# Mutating a nanobody against a Streptomyces DUF4440 protein

The target is a DUF4440 domain-containing protein from Streptomyces, possibly just one domain of it.

Target sequence: MGVRRWWRSRKASAQIERIVDAVNSGHALVADATAYEASGVRQGVAGVLEVYDDHVHFTANSELTAADGGWRTSRSQIAGVRDGDEPGELVIAFRTPGPFQTIVVTPFMHSDKWRTLAAG

Starting nanobody, numbered sequentially along the chain: QVQLVESGGGLVQAGGSLRLSCAASGFTISNSFSHWYRQAPGKEREWVAAILGPRGVTHYADSVKGRFTISRDNAKNTVYLQMNSLKPEDTAVYYCNVKDFEDYPFAERYWGQGTQVTVSA

Backbone model:
């Protein structure tokens, strides 16, 4: 019970460190995210989205403690951004959806920059 | 059982200070992304401050920079918001929000119940 999770609190994985550094440096937009597959699966995959100048990186929550992993695609695959169903949500659509067709983000910073991702 | 419990709100004069606490149980906050949000009557909820990851990197909304300080005490599993130089426009219900990276079932964002802060002129 009480000691089962102690090992995680001692060190951050390389992926968590990358995400924190991306937020701190301003070189990427970072938000909590839920990624949805093109196959019509209703349950999304919770994780974190990083948007860089040339690519995006989605890391599922289950992958965050690993040294590496996640899904990457070119920034040019972003087809559009629209408001989501809940306040503060934005839906990012991808041109080549596999494995993910849309990613819903809840930005805490830089909402204006998130809304203009597809405009270039 | 996962809980986030905010406390420390109250009524204070402009120029005064308050310290909010967000005590977490059921998971460890030391590697989490922890946030304070606030919602004033008739307005949308807005982000206030964040403390991110094991190094505790902090970020603030422009409206509170220099006046508010977010911090974390890992031994008490608690996030704090020290609010100084309070203004009437800081009046809101303040909410703690935590994203836990240590367990997939806890990967969703958790919200506390909120604590009321009222700043009188």
């Amino acid at each position: 019970m009480g000691v089962r999770r102690w090992w995680r609190s001692r060190k951050a994985s390389a992926q968590i460190e990358r995400i924190v550094d991306a937020v701190n440096s301003g070189h990427a937009l970072v938000a909590d995210a839920t990624a949805y597959e093109a196959s019509g699966v209703r349950q999304g995959v919770a994780g974190v989205l990083e948007v860089y100048d040339d690519h995006v990186h989605f890391t599922a929550n289950s992958e965050l403690t690993a040294a590496d992993g996640g899904w990457r695609t070119s920034r040019s695959q972003i087809a559009g951004v629209r408001d989501g169903d809940e306040p503060g949500e934005l839906v990012i659509a991808f041109r080549t959806p596999g494995p993910f067709q849309t990613i819903v983000v809840t930005p805490f910073m830089h909402s204006d920059k998130w809304r203009t991702l597809a405009a270039g | 059982q996962v809980q986030l419990v905010e406390s420390g709100g109250g009524l204070v004069q402009a120029g005064g200070s308050l310290r909010l606490s967000c005590a977490a149980s059921g998971f460890t906050i030391s590697n989490s992304f922890s946030h304070w949000y606030r919602q004033a009557p008739g307005k949308e909820r807005e982000w206030v401050a964040a403390i991110l990851g094991p190094r505790g990197v902090t970020h603030y909304a422009d409206s509170v920079k220099g006046r508010f300080t977010i911090s974390r005490d890992n031994a008490k599993n608690t996030v704090y918001l020290q609010m100084n130089s309070l203004k009437p426009e800081d009046t809101a219900v303040y909410y703690c929000n935590v994203k836990d990276f240590e367990d997939y079932p806890f990967a969703e964002r958790y919200w506390g119940q909120g604590t009321q802060v009222t700043v009188s002129a």

Every structure and outcome below is a computed prediction, untested by experiment.

## Mutant 1

What does Leu52→Ile in the binder's CDR2 do to the starting design?

Prediction: The effect is positive, and this mutant becomes the incumbent, the best design so far. Leucine packs against the target's helical Val20 and Val23. Isoleucine trades Val20 for Asn24, adding a backbone hydrogen bond there. The binder's His59 also gains a hydrogen bond to Asn24, while its Pro54, Arg55 and Val57 lose contacts with target Ala12, Glu17 and Val20, respectively. The earlier-branching side chain may seat the loop better around Asn24.

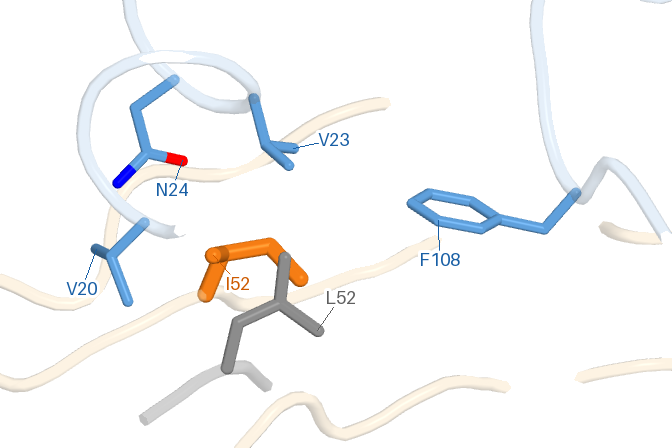
Leu52→Ile beside target Val20, Val23, Asn24 and Phe108, with the old side chain gray, the new one orange and target residues blue. Each close-up shows one of several predicted models, with close polar atoms joined by dashes; the text counts only contacts that most of the models share.

## Mutant 2

How does Arg55→Lys + Arg109→Tyr, spanning CDR2 and CDR3, compare?

Prediction: The pair has a negative effect. Neither residue at 55 holds a steady contact here. Arg109 forms a salt bridge with target Asp32, which tyrosine only grazes, and the binder shifts position. Losing the charge pair is a plausible cause, though neither mutation is tried alone.

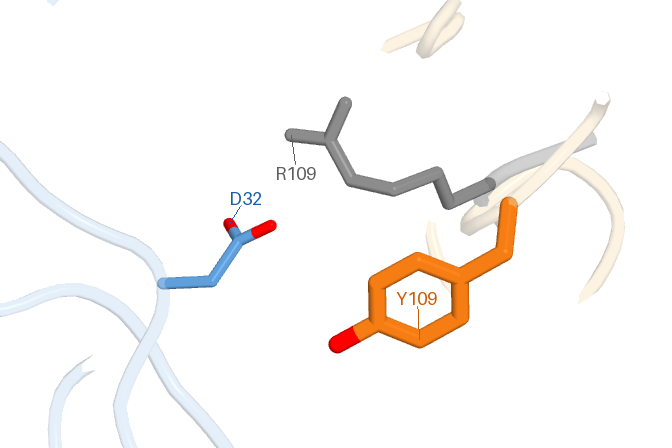
Arg109→Tyr beside target Asp32.

## Mutant 3

What follows from Lys99→Arg in CDR3?

Prediction: The effect is positive, so Arg99 joins Ile52 in the incumbent. Lysine already makes a salt bridge with Asp32, on a target strand. Arginine keeps it, packs against that residue and hydrogen-bonds to target Asn61. Its broad guanidinium group probably serves both partners more easily.

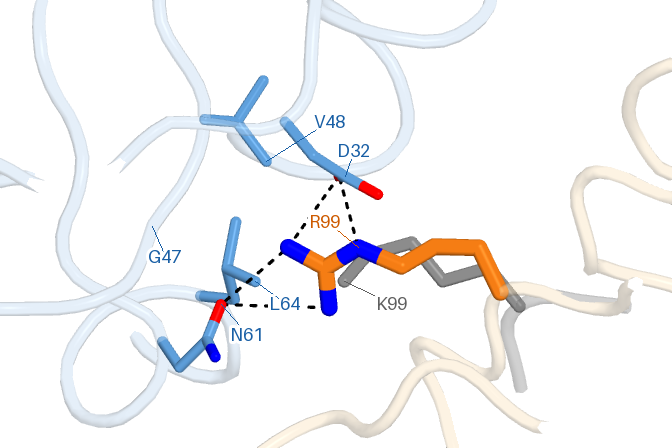
Lys99→Arg with target Asp32, Gly47, Val48, Asn61 and Leu64.

## Mutant 4

What happens with Phe33→Leu in CDR1?

Prediction: A strongly negative effect results. Phenylalanine rests against the target's Val20, Val23 and Phe108, whereas the leucine mutant cannot be placed reliably. Hydrophobicity alone seems insufficient, and this patch may need the ring's size and flat shape.

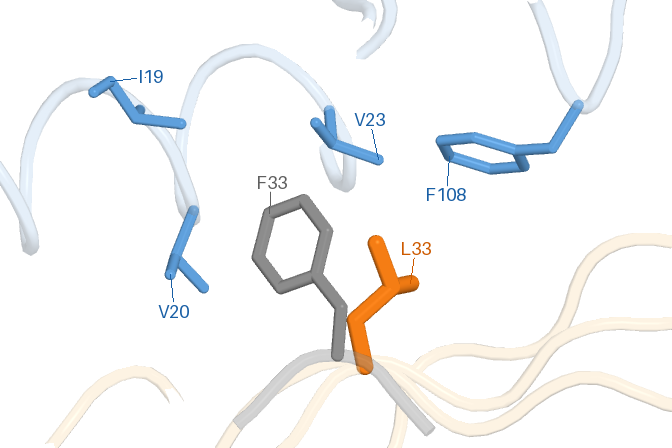
Phe33→Leu with target Ile19, Val20, Val23 and Phe108.

## Mutant 5

Does Glu102→Asp in CDR3 make a difference?

Prediction: The effect is neutral, and the incumbent stays. Glutamate only brushes target Trp6 and Ser9, and the shorter aspartate has no lasting contact, so there seems little to lose.

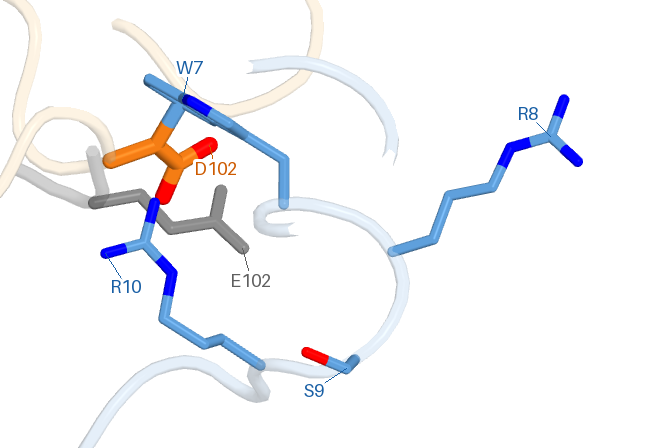
Glu102→Asp near target Trp7, Arg8, Ser9 and Arg10.

## Mutant 6

How does CDR3 respond to Arg99→Asn?

Prediction: The effect is negative, and large. Asparagine still packs on target Asp32 and hydrogen-bonds to it, to Asn61 and to the backbone of Gly47, but the salt bridge is gone. Since lysine and arginine both supply one, positive charge appears to matter more than extra hydrogen bonds.

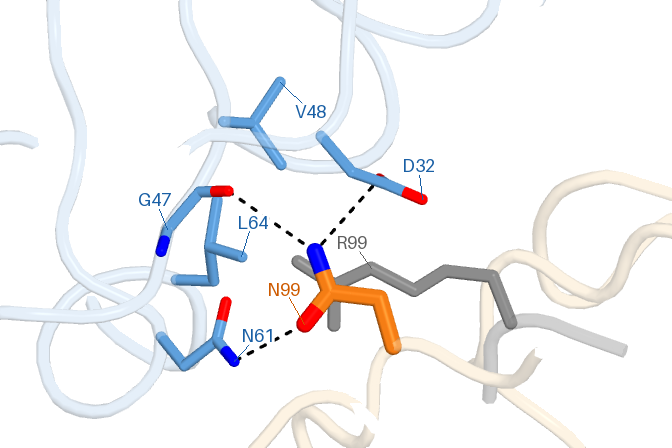
Arg99→Asn with target Asp32, Gly47, Val48, Asn61 and Leu64.

## Mutant 7

What comes of Phe106→Arg in CDR3?

Prediction: This mutation is neutral and is not kept. Neither side chain engages the target steadily, which may explain why exchanging a ring for a charge matters so little.

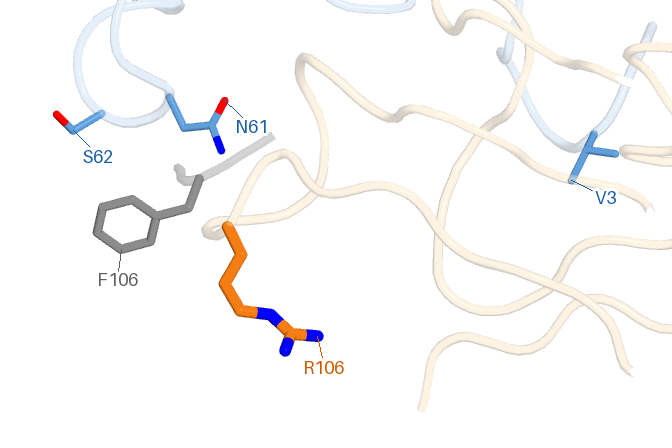
Phe106→Arg near target Val3, Asn61 and Ser62.

## Mutant 8

What if CDR3 loses a charge through Glu102→Gln?

Prediction: The effect is negligible, leaving the incumbent in place. Glutamine swaps faint contacts with target Trp6 and Ser9 for faint ones with Trp7, Arg10 and Thr65. The binder's Asp103 gains a salt bridge to target Arg10, and its Ile52 packs on target Phe108, without evident benefit.

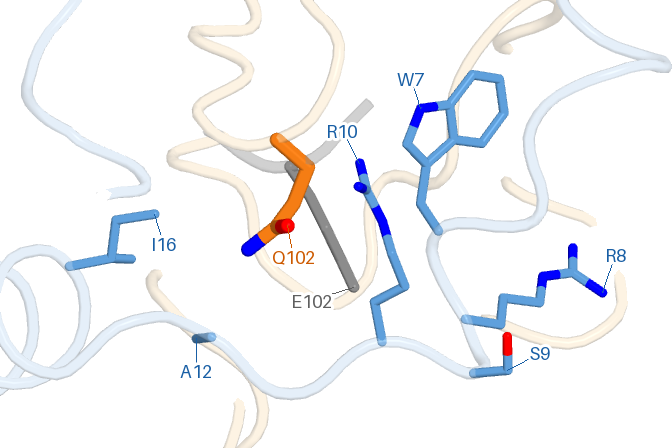
Glu102→Gln near target Trp7, Arg8, Ser9, Arg10, Ala12 and Ile16.

## Mutant 9

How does Phe33→Asp + Phe101→Leu, in CDR1 and CDR3, fare?

Prediction: Together they have a strongly negative effect. Asp33 loses the ring's hydrophobic contacts. Phe101 packs against target Ile16, Val48 and Leu64, while leucine merely skims Val20. The binder moves, and its Arg99 and Arg109 lose packing on target Asp32. Both rings probably help seat it, but their shares cannot be separated here.

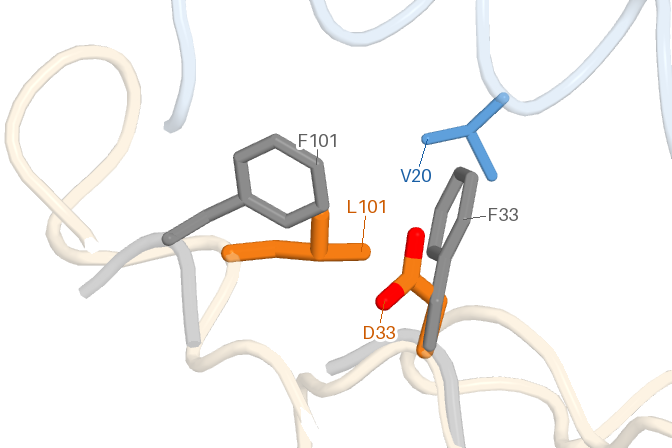
Phe33→Asp + Phe101→Leu near target Val20, with the old binder overlaid on the new pose.

## Mutant 10

What does His59→Ile do in CDR2?

Prediction: The effect is sharply negative. Histidine hydrogen-bonds to target Asn24 and packs against both it and Met109. Isoleucine's side chain cannot form that bond, which may be why no dependable binding position emerges.

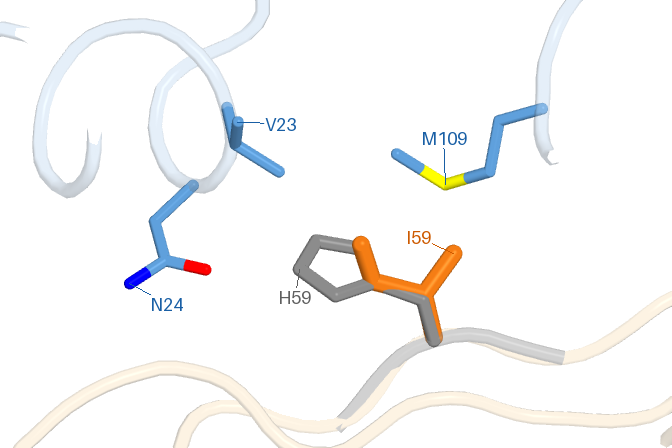
His59→Ile with target Val23, Asn24 and Met109, the mutant overlaid on the incumbent's pose.

## Mutant 11

And what about the smaller substitution His59→Ala?

Prediction: It too is strongly negative, again without a reliable placement. With both a bulky and a small nonpolar replacement faring badly, crowding is an unlikely common cause. Histidine's polar ring probably matters beside target Asn24.

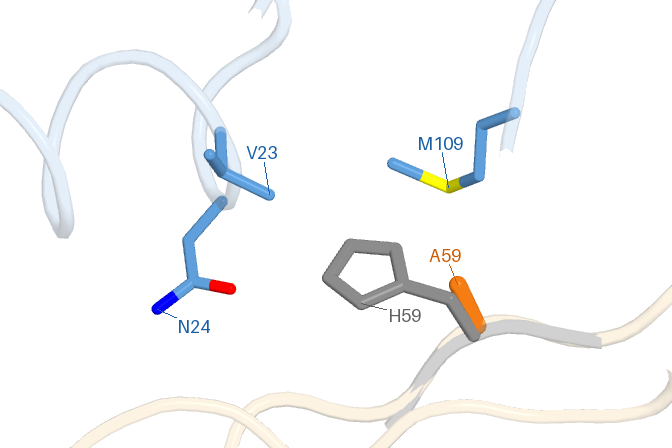
His59→Ala with target Val23, Asn24 and Met109, the mutant overlaid on the incumbent's pose.

## Mutant 12

What is the result of Gly26→Asp + Thr28→His in CDR1?

Prediction: The pair is neutral and is set aside. Position 26 makes no steady contact either way, and histidine drops threonine's faint touch on target Arg8. This stretch appears peripheral.

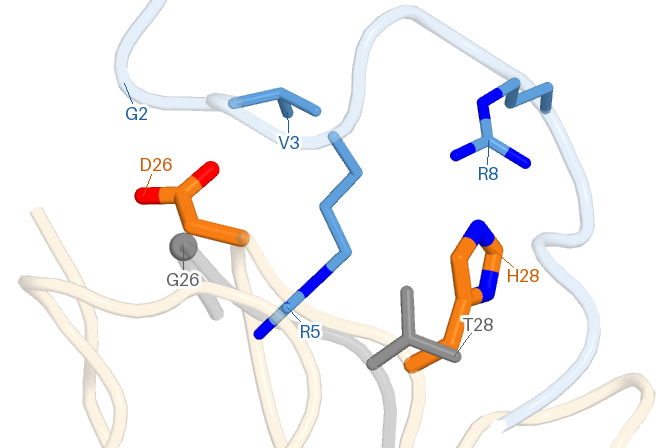
Gly26→Asp + Thr28→His near target Gly2, Val3, Arg5 and Arg8.

## Mutant 13

Where does Val57→Leu + Arg109→Ile, in CDR2 and CDR3, lead?

Prediction: It leads to a large negative effect. Val57 packs on target Asn24 and Arg109 pairs with Asp32, but the mutant has no trustworthy pose. Isoleucine cannot make the salt bridge, and leucine may crowd Asn24. Either or both could be responsible.

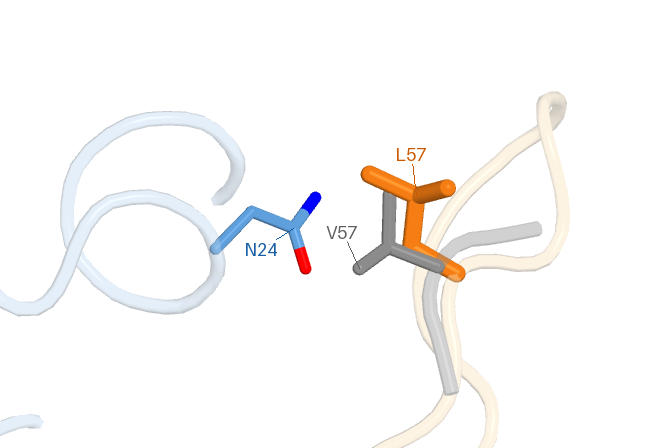
Val57→Leu beside target Asn24.

## Mutant 14

How does Phe106→Asn in CDR3 compare with the incumbent?

Prediction: Its effect is neutral, and it is not adopted. Like phenylalanine and arginine, asparagine finds no steady partner. The binder's Ile52 picks up packing on target Phe108, again with no clear gain.

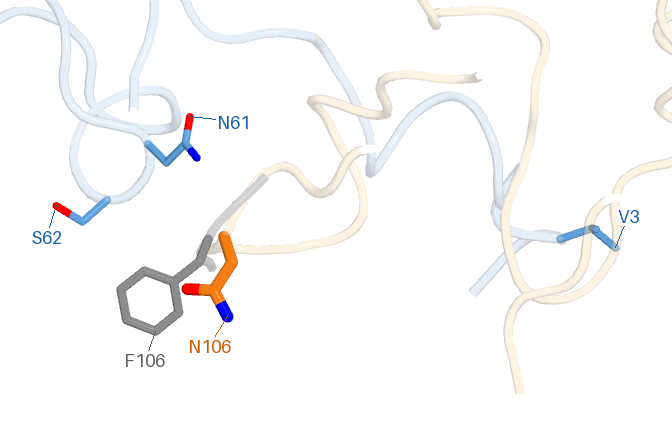
Phe106→Asn near target Val3, Asn61 and Ser62.

## Mutant 15

What changes with Pro54→Ala in CDR2?

Prediction: The effect is essentially nil, so proline stays. Alanine gives up a glancing contact with target Val20, and the binder's Arg109 loses some packing on target Asp32. The loop apparently does not depend on proline's rigidity.

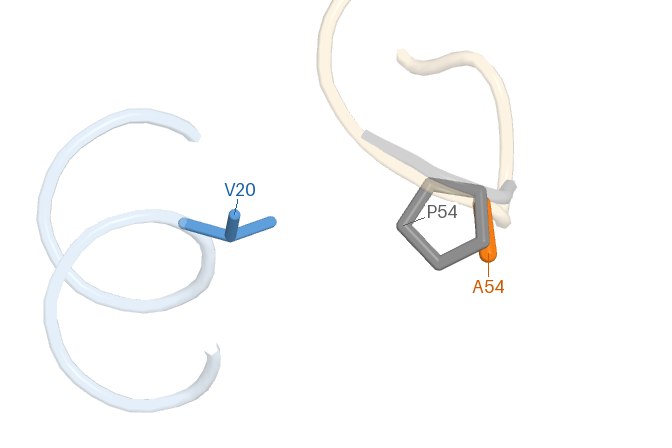
Pro54→Ala near target Val20.

## Mutant 16

Does Phe27→Leu in CDR1 matter?

Prediction: The effect is neutral, and the incumbent stands. Neither residue touches the target consistently. That probably explains why a swap so costly at position 33 is tolerated here.

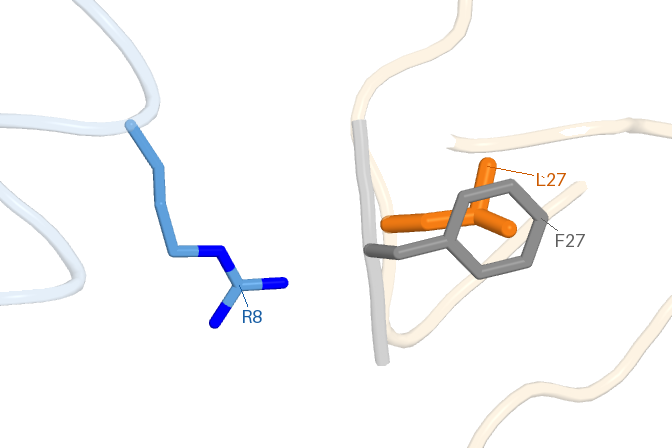
Phe27→Leu near target Arg8.

## Mutant 17

What happens when CDR2 takes Gly53→His?

Prediction: The effect is heavily negative. Glycine lies just within reach of target Val20, and with histidine the complex cannot be modelled confidently. The ring may lack room, or the loop may need glycine's backbone flexibility.

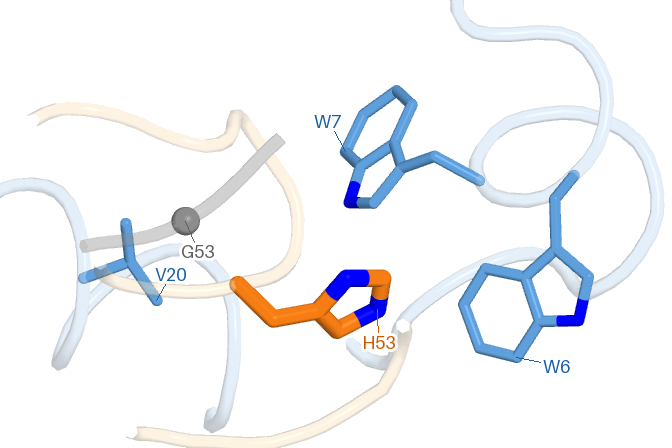
Gly53→His near target Trp6, Trp7 and Val20.

## Mutant 18

What does Asp100→Ser + Phe106→Met do in CDR3?

Prediction: The combined effect is positive, and both mutations enter the incumbent. Position 100 has no steady contact before or after. Methionine packs against target Leu64 and Thr65, which phenylalanine, arginine and asparagine do not. Its flexible, nonpolar chain may suit that surface, but removing the charge at 100 could also contribute.

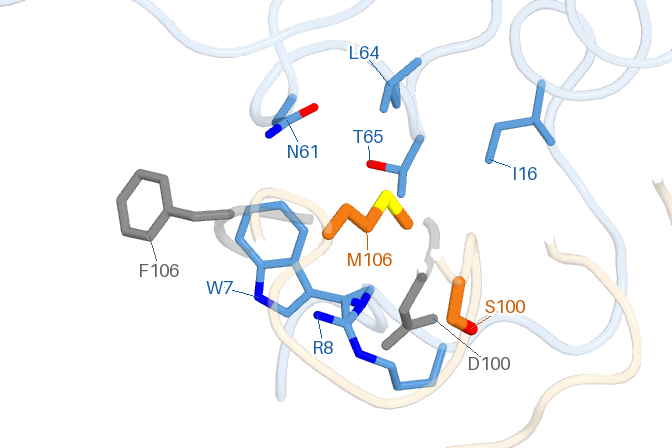
Asp100→Ser + Phe106→Met with target Trp7, Arg8, Ile16, Asn61, Leu64 and Thr65, the old binder overlaid on the new pose.

## The resulting design

The best design carries Leu52→Ile + Lys99→Arg + Asp100→Ser + Phe106→Met. It is predicted to be far better than the start, with moderate confidence in the modelled interface.

Final sequence: QVQLVESGGGLVQAGGSLRLSCAASGFTISNSFSHWYRQAPGKEREWVAAIIGPRGVTHYADSVKGRFTISRDNAKNTVYLQMNSLKPEDTAVYYCNVRSFEDYPMAERYWGQGTQVTVSA

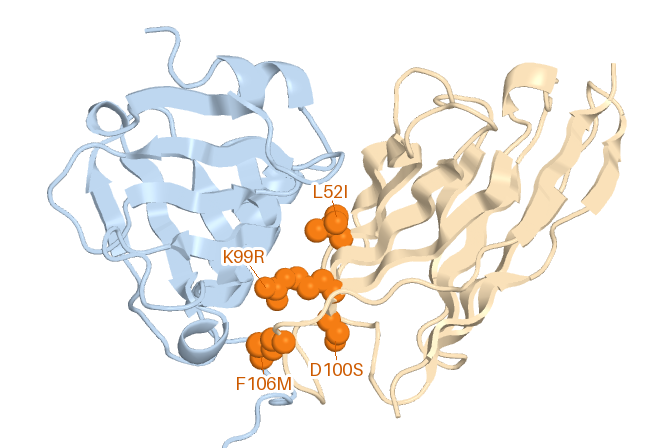
The final complex, with the target pale blue, the binder pale orange and side chains that differ from the start as orange spheres.

## What does this target want from a binder?

The predictions favor positive charge facing target Asp32. The binder's Arg99 supplies it while also reaching target Asn61, and Arg109 adds a second salt bridge. Around the target's Val23 and Asn24, they favor isoleucine at binder position 52 and histidine at 59, with Val57 packing alongside.

Hydrophobic contacts carry much of the rest. In the final model, the binder's Phe33 covers target Val23 and Val30, its Phe101 meets Ile16 and Leu64, and its Met106, introduced together with Ser100, lies against Leu64 and Thr65. The binder's His35 and Trp47, never varied, rest on the target loop bearing Phe108 and Met109.

The predictions argue against neutralizing binder position 99, shrinking Phe33, making 59 nonpolar or putting bulk at 53. Replacing Arg109 or Phe101 also looks risky, though each changes only alongside another mutation. Positions 26, 27, 28, 54 and 102 tolerate the substitutions tried but gain nothing from them.